# Designing a minibinder against the Leucobacter tail terminator

The target is the tail terminator from Leucobacter, or possibly one domain of it.

Target sequence: MSEFDAVRSLLADQPMLSGRVKDTAVTDRGEVVRDNYVVLFGAGPDELDDARYGSIPRPESDAEFEFPGRAVGTDPEAVRLILHAVRQVVGRKPLVAGRRCDPVVVDFDSVKVDNSVSPPLYFSDFWVRFWSRRA

Starting binder sequence: GIEITLDFMSALLDSDEFKNSNSAVIEDEDSTAEFDKDEDGNATINIEAGKYLAMLDAIGDDEYKVLVYDEDSDTFSVYRLYKDDDGEYVLEEA

Backbone model:
């Protein structure tokens, strides 16, 4: 289980989010998903190098992870309820075999409107951060 | 259910804490409410009551859009909360 999978599990353990954590904001036909949900975006090794200037991750080294996410809803208030559920993972430790993870912190952006679709959708970006350390 | 949440919301909105403070956390045995008022007079109120989570946003004087999540049914519901001519709060499905 990767650090990404562990964070996804922390989110999905929230009752509101258990069936609402997705990999993508579009259907198989490329249509925008119209629902109340969360997308969690993975961070590759290259993104870690960008986040930690002058450092290259090794399999056994300590690394800081930052996973961008997006709460999406059909109403602004639904997004805020989703964010409330996301906030409940703050301070929890991702469980990754062979690692000692620090408690996560989450930064939240404001709720915004996507007027490119009709009816509009609402969203808020967030970022889940933590250190994954040698066991 | 929702009636218990409405009674708590009504009591909160009429309380001295809500009227006289920009923010507070208020708890009783079954419920927790927190609110934050901004400089423009907007208020966001978060309520947890048993298996329900509600968010109230001010959309006018004594008028709120209410979003309720019910854990058992896994549903989001939208309501309008406002005072009638007699000063009593009314919850109306939107």
């Amino acid at each position: 289980m990767s650090e990404f999978d562990a964070v996804r599990s922390l989110l999905a353990d929230q009752p509101m989010l258990s069936g609402r954590v997705k990999d993508t904001a579009v259907t198989d036909r490329g249509e925008v998903v119209r629902d109340n949900y969360v997308v969690l975006f993975g961070a590759g090794p290259d993104e870690l190098d960008d986040a930690r200037y002058g450092s290259i991750p090794r399999p056994e080294s300590d690394a800081e992870f930052e996973f961008p996410g997006r709460a999406v809803g059909t109403d602004p208030e639904a997004v805020r309820l989703i964010l409330h559920a996301v906030r409940q993972v703050v301070g929890r430790k991702p469980l990754v075999a062979g690692r000692r993870c620090d408690p996560v912190v989450v930064d939240f952006d404001s709720v915004k409107v996507d007027n490119s679709v009709s009816p509009p959708l609402y969203f808020s970006d967030f970022w889940v951060r933590f250190w994954s350390r040698r066991a | 259910g929702i009636e218990i949440t409405l009674d708590f919301m009504s009591a909160l909105l009429d309380s001295d804490e809500f009227k006289n403070s920009n923010s507070a956390v208020i708890e009783d045995e079954d419920s927790t409410a927190e609110f934050d008022k901004d400089e423009d007079g907007n208020a966001t109120i978060n309520i947890e009551a048993g298996k329900y989570l509600a968010m109230l946003d001010a959309i006018g004087d004594d008028e709120y859009k209410v979003l309720v999540y019910d854990e058992d049914s896994d549903t989001f519901s939208v309501y309008r909360l406002y005072k009638d001519d007699d000063g009593e709060y009314v919850l109306e499905e939107a």

All structures and binding outcomes described here are computed predictions, not measurements.

## Round 1: Tyr69Asp

After Tyr69Asp, the binder is predicted to bind far more loosely. In the starting design, its Tyr69 rests against Met16 in a target helix. The variant cannot be placed reliably, but a short, charged aspartate is probably a poor substitute for an aromatic ring beside methionine. The starting sequence remains the working design.

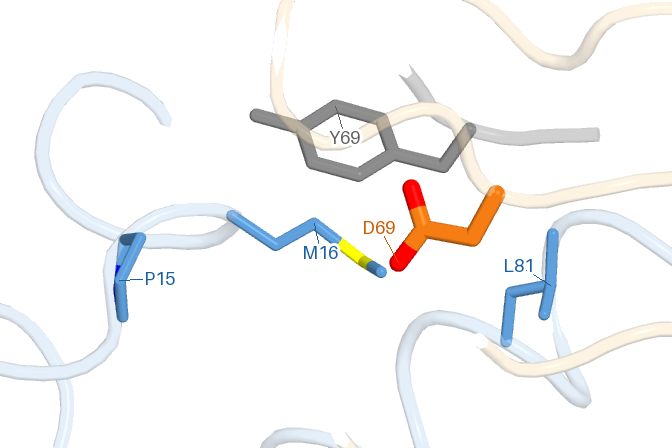
Tyr69Asp is overlaid on the earlier pose near target Pro15, Met16 and Leu81, with the old side chain gray, the new one orange and target residues blue. Throughout, dashed lines are the polar contacts of just the one model drawn; some don't hold up in repeat predictions, and the text doesn't count them.

## Round 2: Asp57Glu and Val68Phe

Compared with the working design, the binder carrying Asp57Glu and Val68Phe shows a predicted loss of affinity. Its loop residue Asp57 forms a salt bridge with target Arg80 while lying near the like-charged Glu77, and its Val68 only grazes target Leu81. A longer acid could upset this charge arrangement, or the ring could crowd its neighbors, but the variant's pose is uncertain. Neither edit is kept.

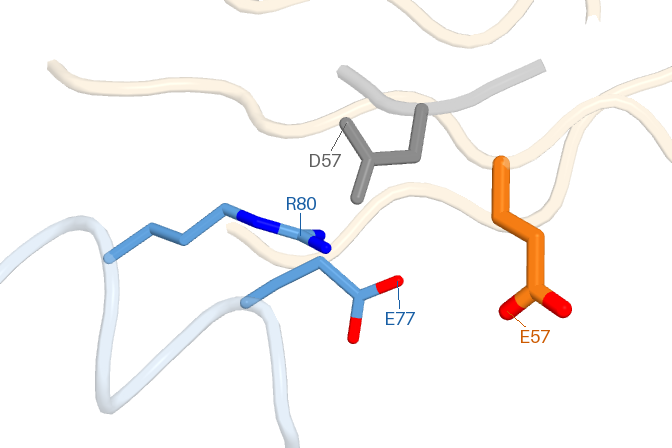
Asp57Glu is overlaid on the earlier pose beside target Glu77 and Arg80.

## Round 3: Glu48Leu, Leu53Met, Val68Ile and Glu71Arg

If Glu48Leu, Leu53Met, Val68Ile and Glu71Arg are introduced, binding is predicted to suffer greatly. Binder Leu53 lies against target Leu81 and His84, and Glu71 against target Pro15, while Glu48 and Val68 have little or no contact. No dependable pose emerges to separate the effects, and the set is dropped.

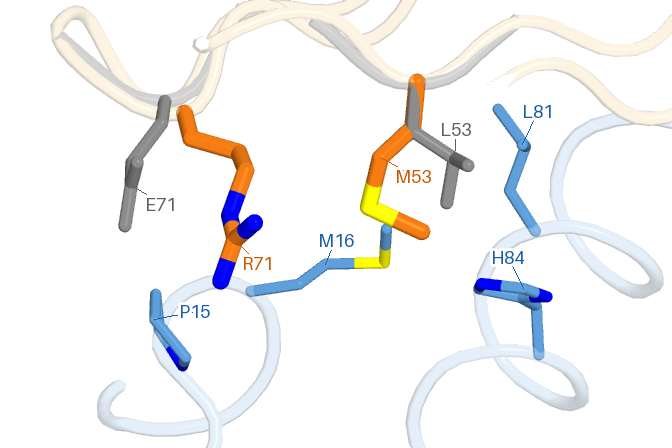
Leu53Met and Glu71Arg are overlaid on the earlier pose with target Pro15, Met16, Leu81 and His84.

## Round 4: Asp36Glu, Asn46Asp, Leu67Thr and Asp74Asn

After Asp36Glu, Asn46Asp, Leu67Thr and Asp74Asn, the binder is predicted to bind more tightly. Its Thr67 keeps leucine's contacts with target Glu77, Ala78 and Leu81 and adds a hydrogen bond to Asp75. Threonine seems suited to this border between polar and nonpolar surface, since it offers both a hydroxyl and a methyl group.

Binder Asn74 gives up the salt bridge to target Arg20, retains its backbone hydrogen bond to that residue and gains one to the backbone of Ser18. Elsewhere, binder Phe76 reaches target Ile82, and binder Lys65 stops nestling against Glu77. Binder positions 36 and 46 make no lasting contact. No edit can be credited alone, and all four enter the working design.

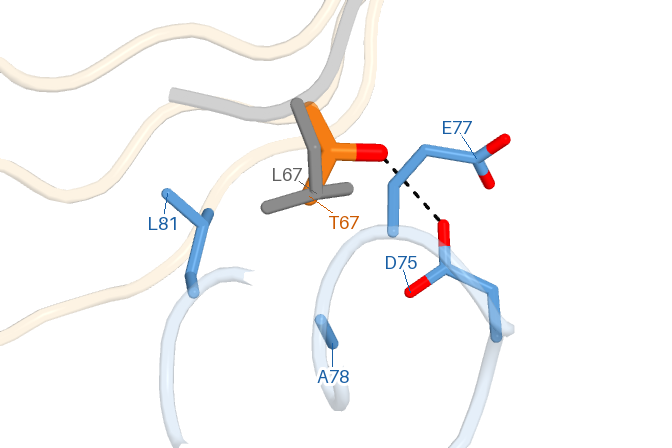
Leu67Thr is shown with target Asp75, Glu77, Ala78 and Leu81.

## Round 5: Leu53Met and Phe76Leu

Relative to the working design, the binder carrying Leu53Met and Phe76Leu shows a large predicted loss of affinity. Its Leu53 touches target His84, and its Phe76 sits among target Met16, Arg20, Asn36, Ala78, Leu81 and Ile82. Leucine may fill this largely hydrophobic site less completely than a ring, although the pose is unresolved and Leu53Met could contribute. Both are discarded.

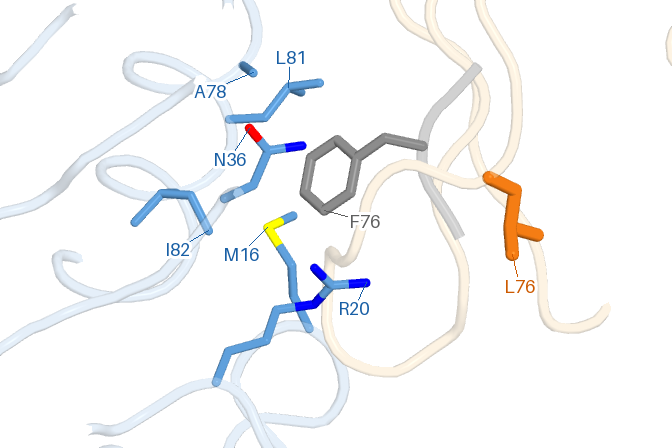
Phe76Leu is overlaid on the earlier pose among target Met16, Arg20, Asn36, Ala78, Leu81 and Ile82.

## Round 6: Tyr52Val and Leu56Gly

If Tyr52Val and Leu56Gly are introduced, the prediction is a large improvement in binding. Neither original residue touches the target consistently. Binder Val52 now meets target Met16, Leu81 and His84, and Gly56 brushes Glu77. Binder Met55 stops lying against Glu77, Arg80 and Leu81, while the neighboring strand engages target Arg80 through Asn42, the Ala43 backbone and a hydrogen bond from Thr44.

These widespread changes suggest that the binder's strands settle differently, perhaps helped by compact valine and flexible glycine. Both edits are carried forward.

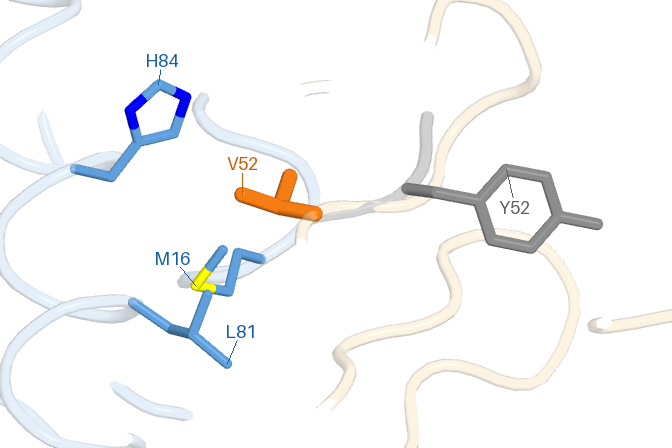
Tyr52Val is shown near target Met16, Leu81 and His84, with the old binder overlaid on the new pose.

## Round 7: Asp46Glu and Phe76Val

After Asp46Glu and Phe76Val, the binder is expected to bind much more loosely. Its Asp46 by now touches and hydrogen bonds to target His84, and Phe76 still occupies the site by target Met16, Leu81 and Ile82. The variant's placement is uncertain, but glutamate could misalign the hydrogen bond and valine could leave a cavity. Neither is retained.

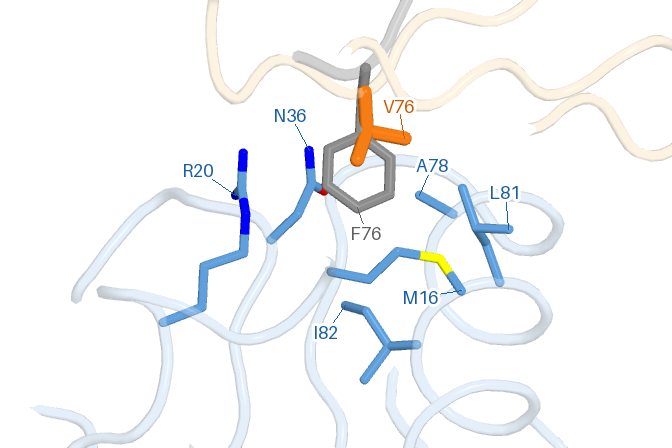
Phe76Val is shown among target Met16, Arg20, Asn36, Ala78, Leu81 and Ile82.

## Round 8: Thr67His

Compared with the working design, the binder carrying Thr67His shows essentially no change in predicted affinity. Histidine leans on target Asp75 and Glu77 but lacks threonine's hydrogen bond to Asp75 and its contacts with Ala78 and Leu81. The salt bridge from binder Lys65 to Glu77 also disappears. The contacts do not explain why these losses are tolerated. Thr67 stays.

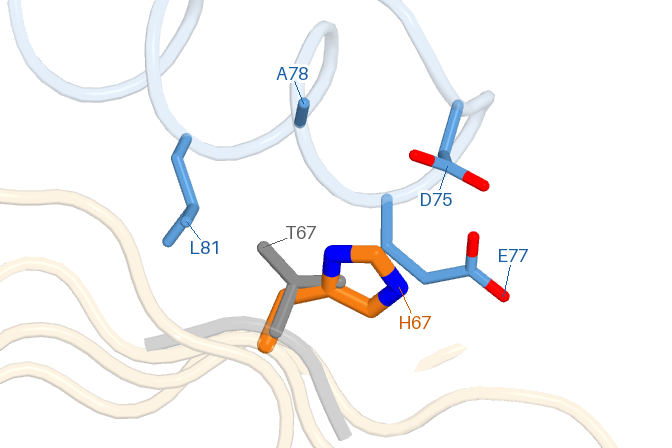
Thr67His is shown with target Asp75, Glu77, Ala78 and Leu81.

## Round 9: Ala54Trp and Lys65Gln

If Ala54Trp and Lys65Gln are introduced, binding is expected to be greatly impaired. Binder Ala54 fits against Glu77, Arg80 and Leu81 on a target helix, and Lys65 forms salt bridges with target Asp75 and Glu77. No reliable pose is found. Tryptophan may be too large, and neutral glutamine cannot replace the charge pairing. Both are dropped.

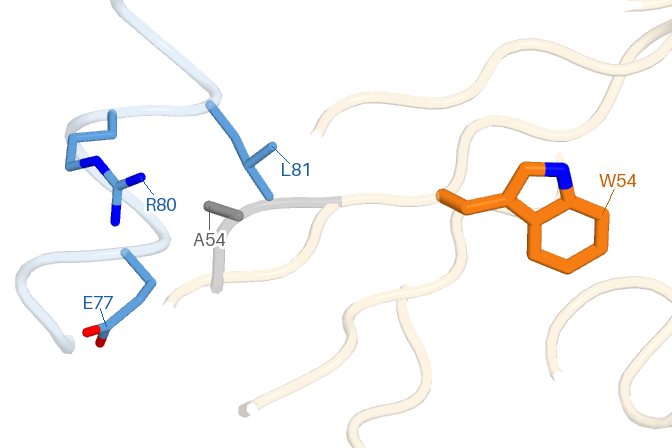
Ala54Trp is overlaid on the earlier pose against target Glu77, Arg80 and Leu81.

## Round 10: Asn42Asp, Ala54Phe, Lys65Tyr and Phe76Ser

After Asn42Asp, Ala54Phe, Lys65Tyr and Phe76Ser, the binder is predicted to bind far more loosely. Although the binder's new Asp42 could in principle pair with target Arg80, the other edits add bulk against the target helix, remove the charge facing Asp75 and Glu77, and replace the ring beside Ile82 with a small polar group. Any of these might matter, and the pose is undetermined. None is kept.

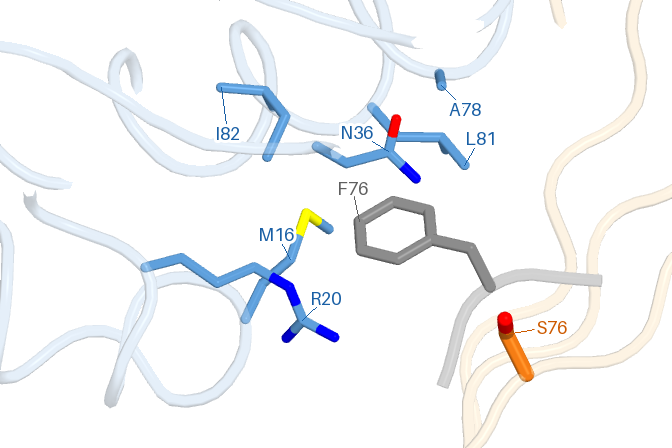
Phe76Ser is overlaid on the earlier pose among target Met16, Arg20, Asn36, Ala78, Leu81 and Ile82.

## Round 11: Thr5Val and Thr44Val

Relative to the working design, the binder carrying Thr5Val and Thr44Val shows a predicted gain in affinity. Its Val44 lies against target Arg80 and His84, giving up threonine's hydrogen bond to Arg80. That arginine also loses hydrogen bonds to the backbone of binder Ala43 and Met55, and its contact with Ala54. Nonpolar contact may serve better at position 44, or helix residue Val5, which has no persistent target contact, may help the fold. Both join the working design.

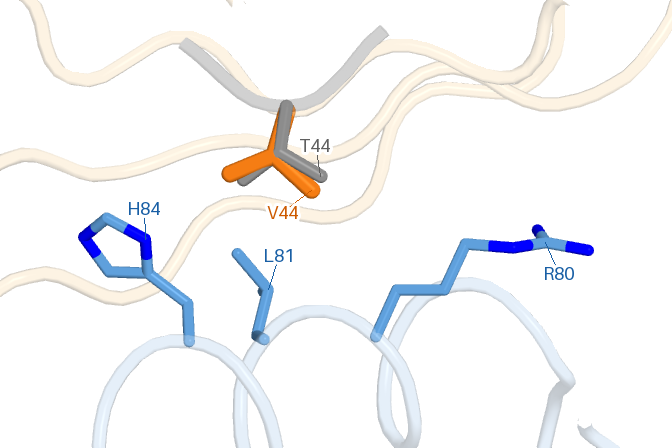
Thr44Val is shown with target Arg80, Leu81 and His84.

## Round 12: Met55Phe

If Met55Phe is introduced, binding is predicted to improve. Either side chain only skims target Glu77, so the contacts do not account for the gain. Phenylalanine might stabilize the binder's own sheet. The edit is kept.

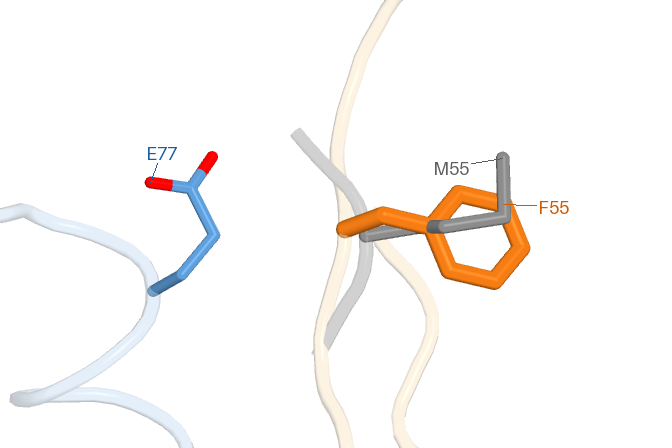
Met55Phe is shown near target Glu77.

## Round 13: Phe76Arg

After Phe76Arg, the binder is expected to bind much more loosely, and no trustworthy pose is obtained. This edit tests binder position 76 alone. Arginine would bring a positive charge among target Met16, Leu81 and Ile82 and close to Arg20. Together with the earlier replacements, this suggests that the site favors a large nonpolar ring. Phe76 stays.

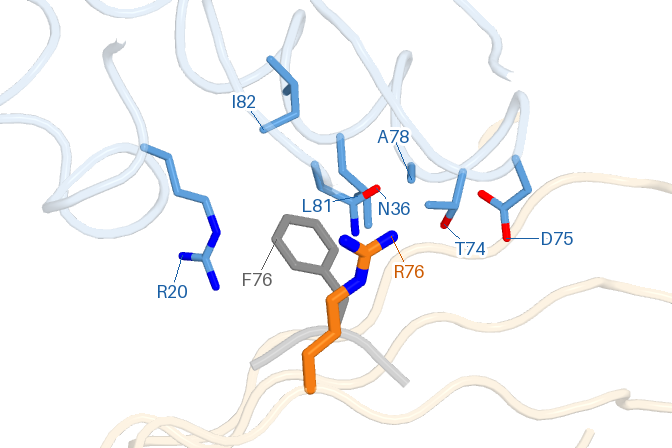
Phe76Arg is overlaid on the earlier pose near target Arg20, Asn36, Ala78, Leu81 and Ile82.

## Round 14: Thr67His and Asn74Asp

Compared with the working design, the binder carrying Thr67His and Asn74Asp shows a large predicted loss of affinity. Its His67 touches only target Glu77, forfeiting the links to Asp75, Ala78 and Leu81, while Asp74 restores the salt bridge to target Arg20. Binder Asp46 trades its hydrogen bond to His84 for a salt bridge with Arg80, and Leu53 meets Leu81 and His84. Binder Asn42 and Val44 lose contact with Arg80 and His84, respectively.

The new salt bridges apparently do not compensate for this rearrangement. Thr67His alone was neutral in an earlier background, so the cause could be Asn74Asp, the combination or the changed background. Neither is adopted.

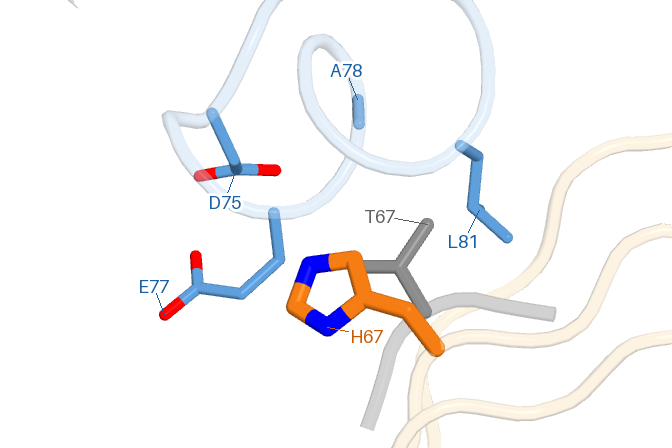
Thr67His is shown beside target Asp75, Glu77, Ala78 and Leu81.

## Round 15: Asn42Met

If Asn42Met is introduced, the computed result is a large impairment of binding. Both side chains rest against target Arg80, so the contacts leave the loss unexplained. A short polar residue may better suit this charged neighbor or the binder's local structure. Asn42 stays.

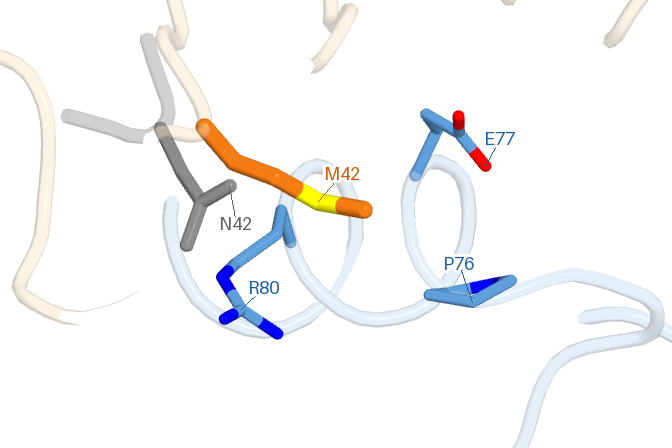
Asn42Met is shown with target Pro76, Glu77 and Arg80.

## Round 16: Leu53Met, Tyr69Phe, Glu71Gln and Phe76Leu

After Leu53Met, Tyr69Phe, Glu71Gln and Phe76Leu, the binder is predicted to bind far more loosely. Its Tyr69 by now hydrogen bonds to the backbone of target Pro15, which phenylalanine's side chain cannot do. Binder Glu71 also touches Pro15, Leu53 grazes Leu81, and the Phe76 ring is again removed. The pose is uncertain and the effects inseparable, so the set is discarded.

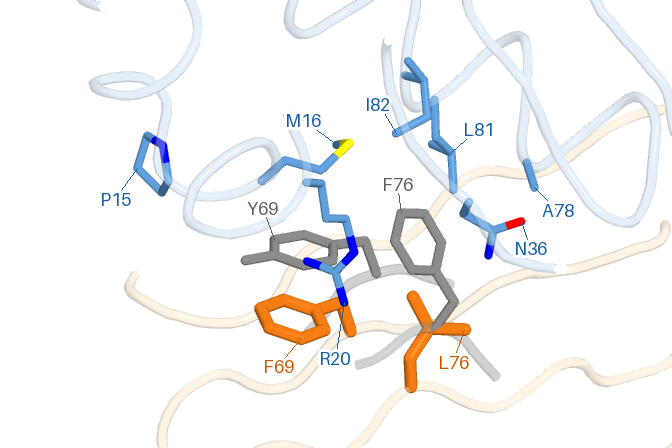
Phe76Leu and Tyr69Phe are overlaid on the earlier pose near target Pro15, Met16, Arg20, Leu81 and Ile82.

## The final design

The best design overall emerges from round 12 and carries Thr5Val, Asp36Glu, Thr44Val, Asn46Asp, Tyr52Val, Met55Phe, Leu56Gly, Leu67Thr and Asp74Asn. It is predicted to bind far better than the start, with a confidently modelled interface.

Final sequence: GIEIVLDFMSALLDSDEFKNSNSAVIEDEDSTAEFEKDEDGNAVIDIEAGKVLAFGDAIGDDEYKVTVYDEDSNTFSVYRLYKDDDGEYVLEEA

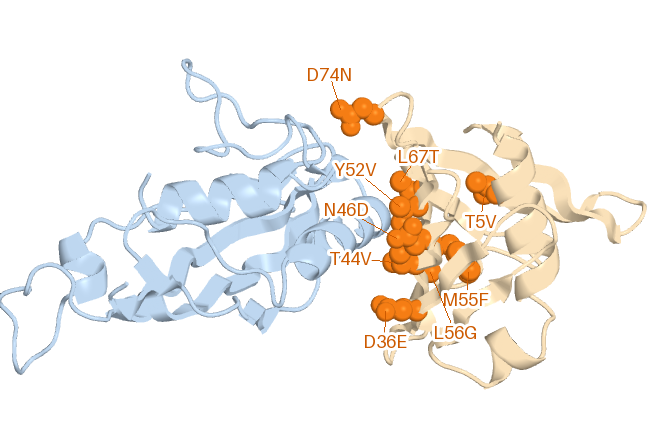
The whole final complex is shown with the target pale blue, the binder pale orange and side chains that differ from the start as orange spheres.

## What the target wants from a binder

The predictions favor a sheet that covers target Met16 and Leu81 with nonpolar side chains. Binder Phe76 supplies a ring that also reaches Ile82, Tyr69 covers Met16 and hydrogen bonds to the Pro15 backbone, and compact Val52 and Ala54 lie against Leu81.

Around this center, the favored design places positive Lys65 against target Asp75 and Glu77, the Thr67 hydroxyl at Asp75, neutral Asn74 at Arg20 and Glu71 at Pro15. Binder Asn42 meets target Arg80, while Val44 and the hydrogen-bonding Asp46 meet His84. Many of these preferences rest on grouped edits, whereas Phe55 helps on its own despite scant contact.

The clearest substitutions to avoid, each tested alone, are aspartate at binder position 69, arginine at 76 and methionine at 42. Grouped edits also argue against shrinking Phe76, enlarging Ala54 or neutralizing Lys65. Extra salt bridges or hydrogen bonds do not by themselves ensure better predicted binding.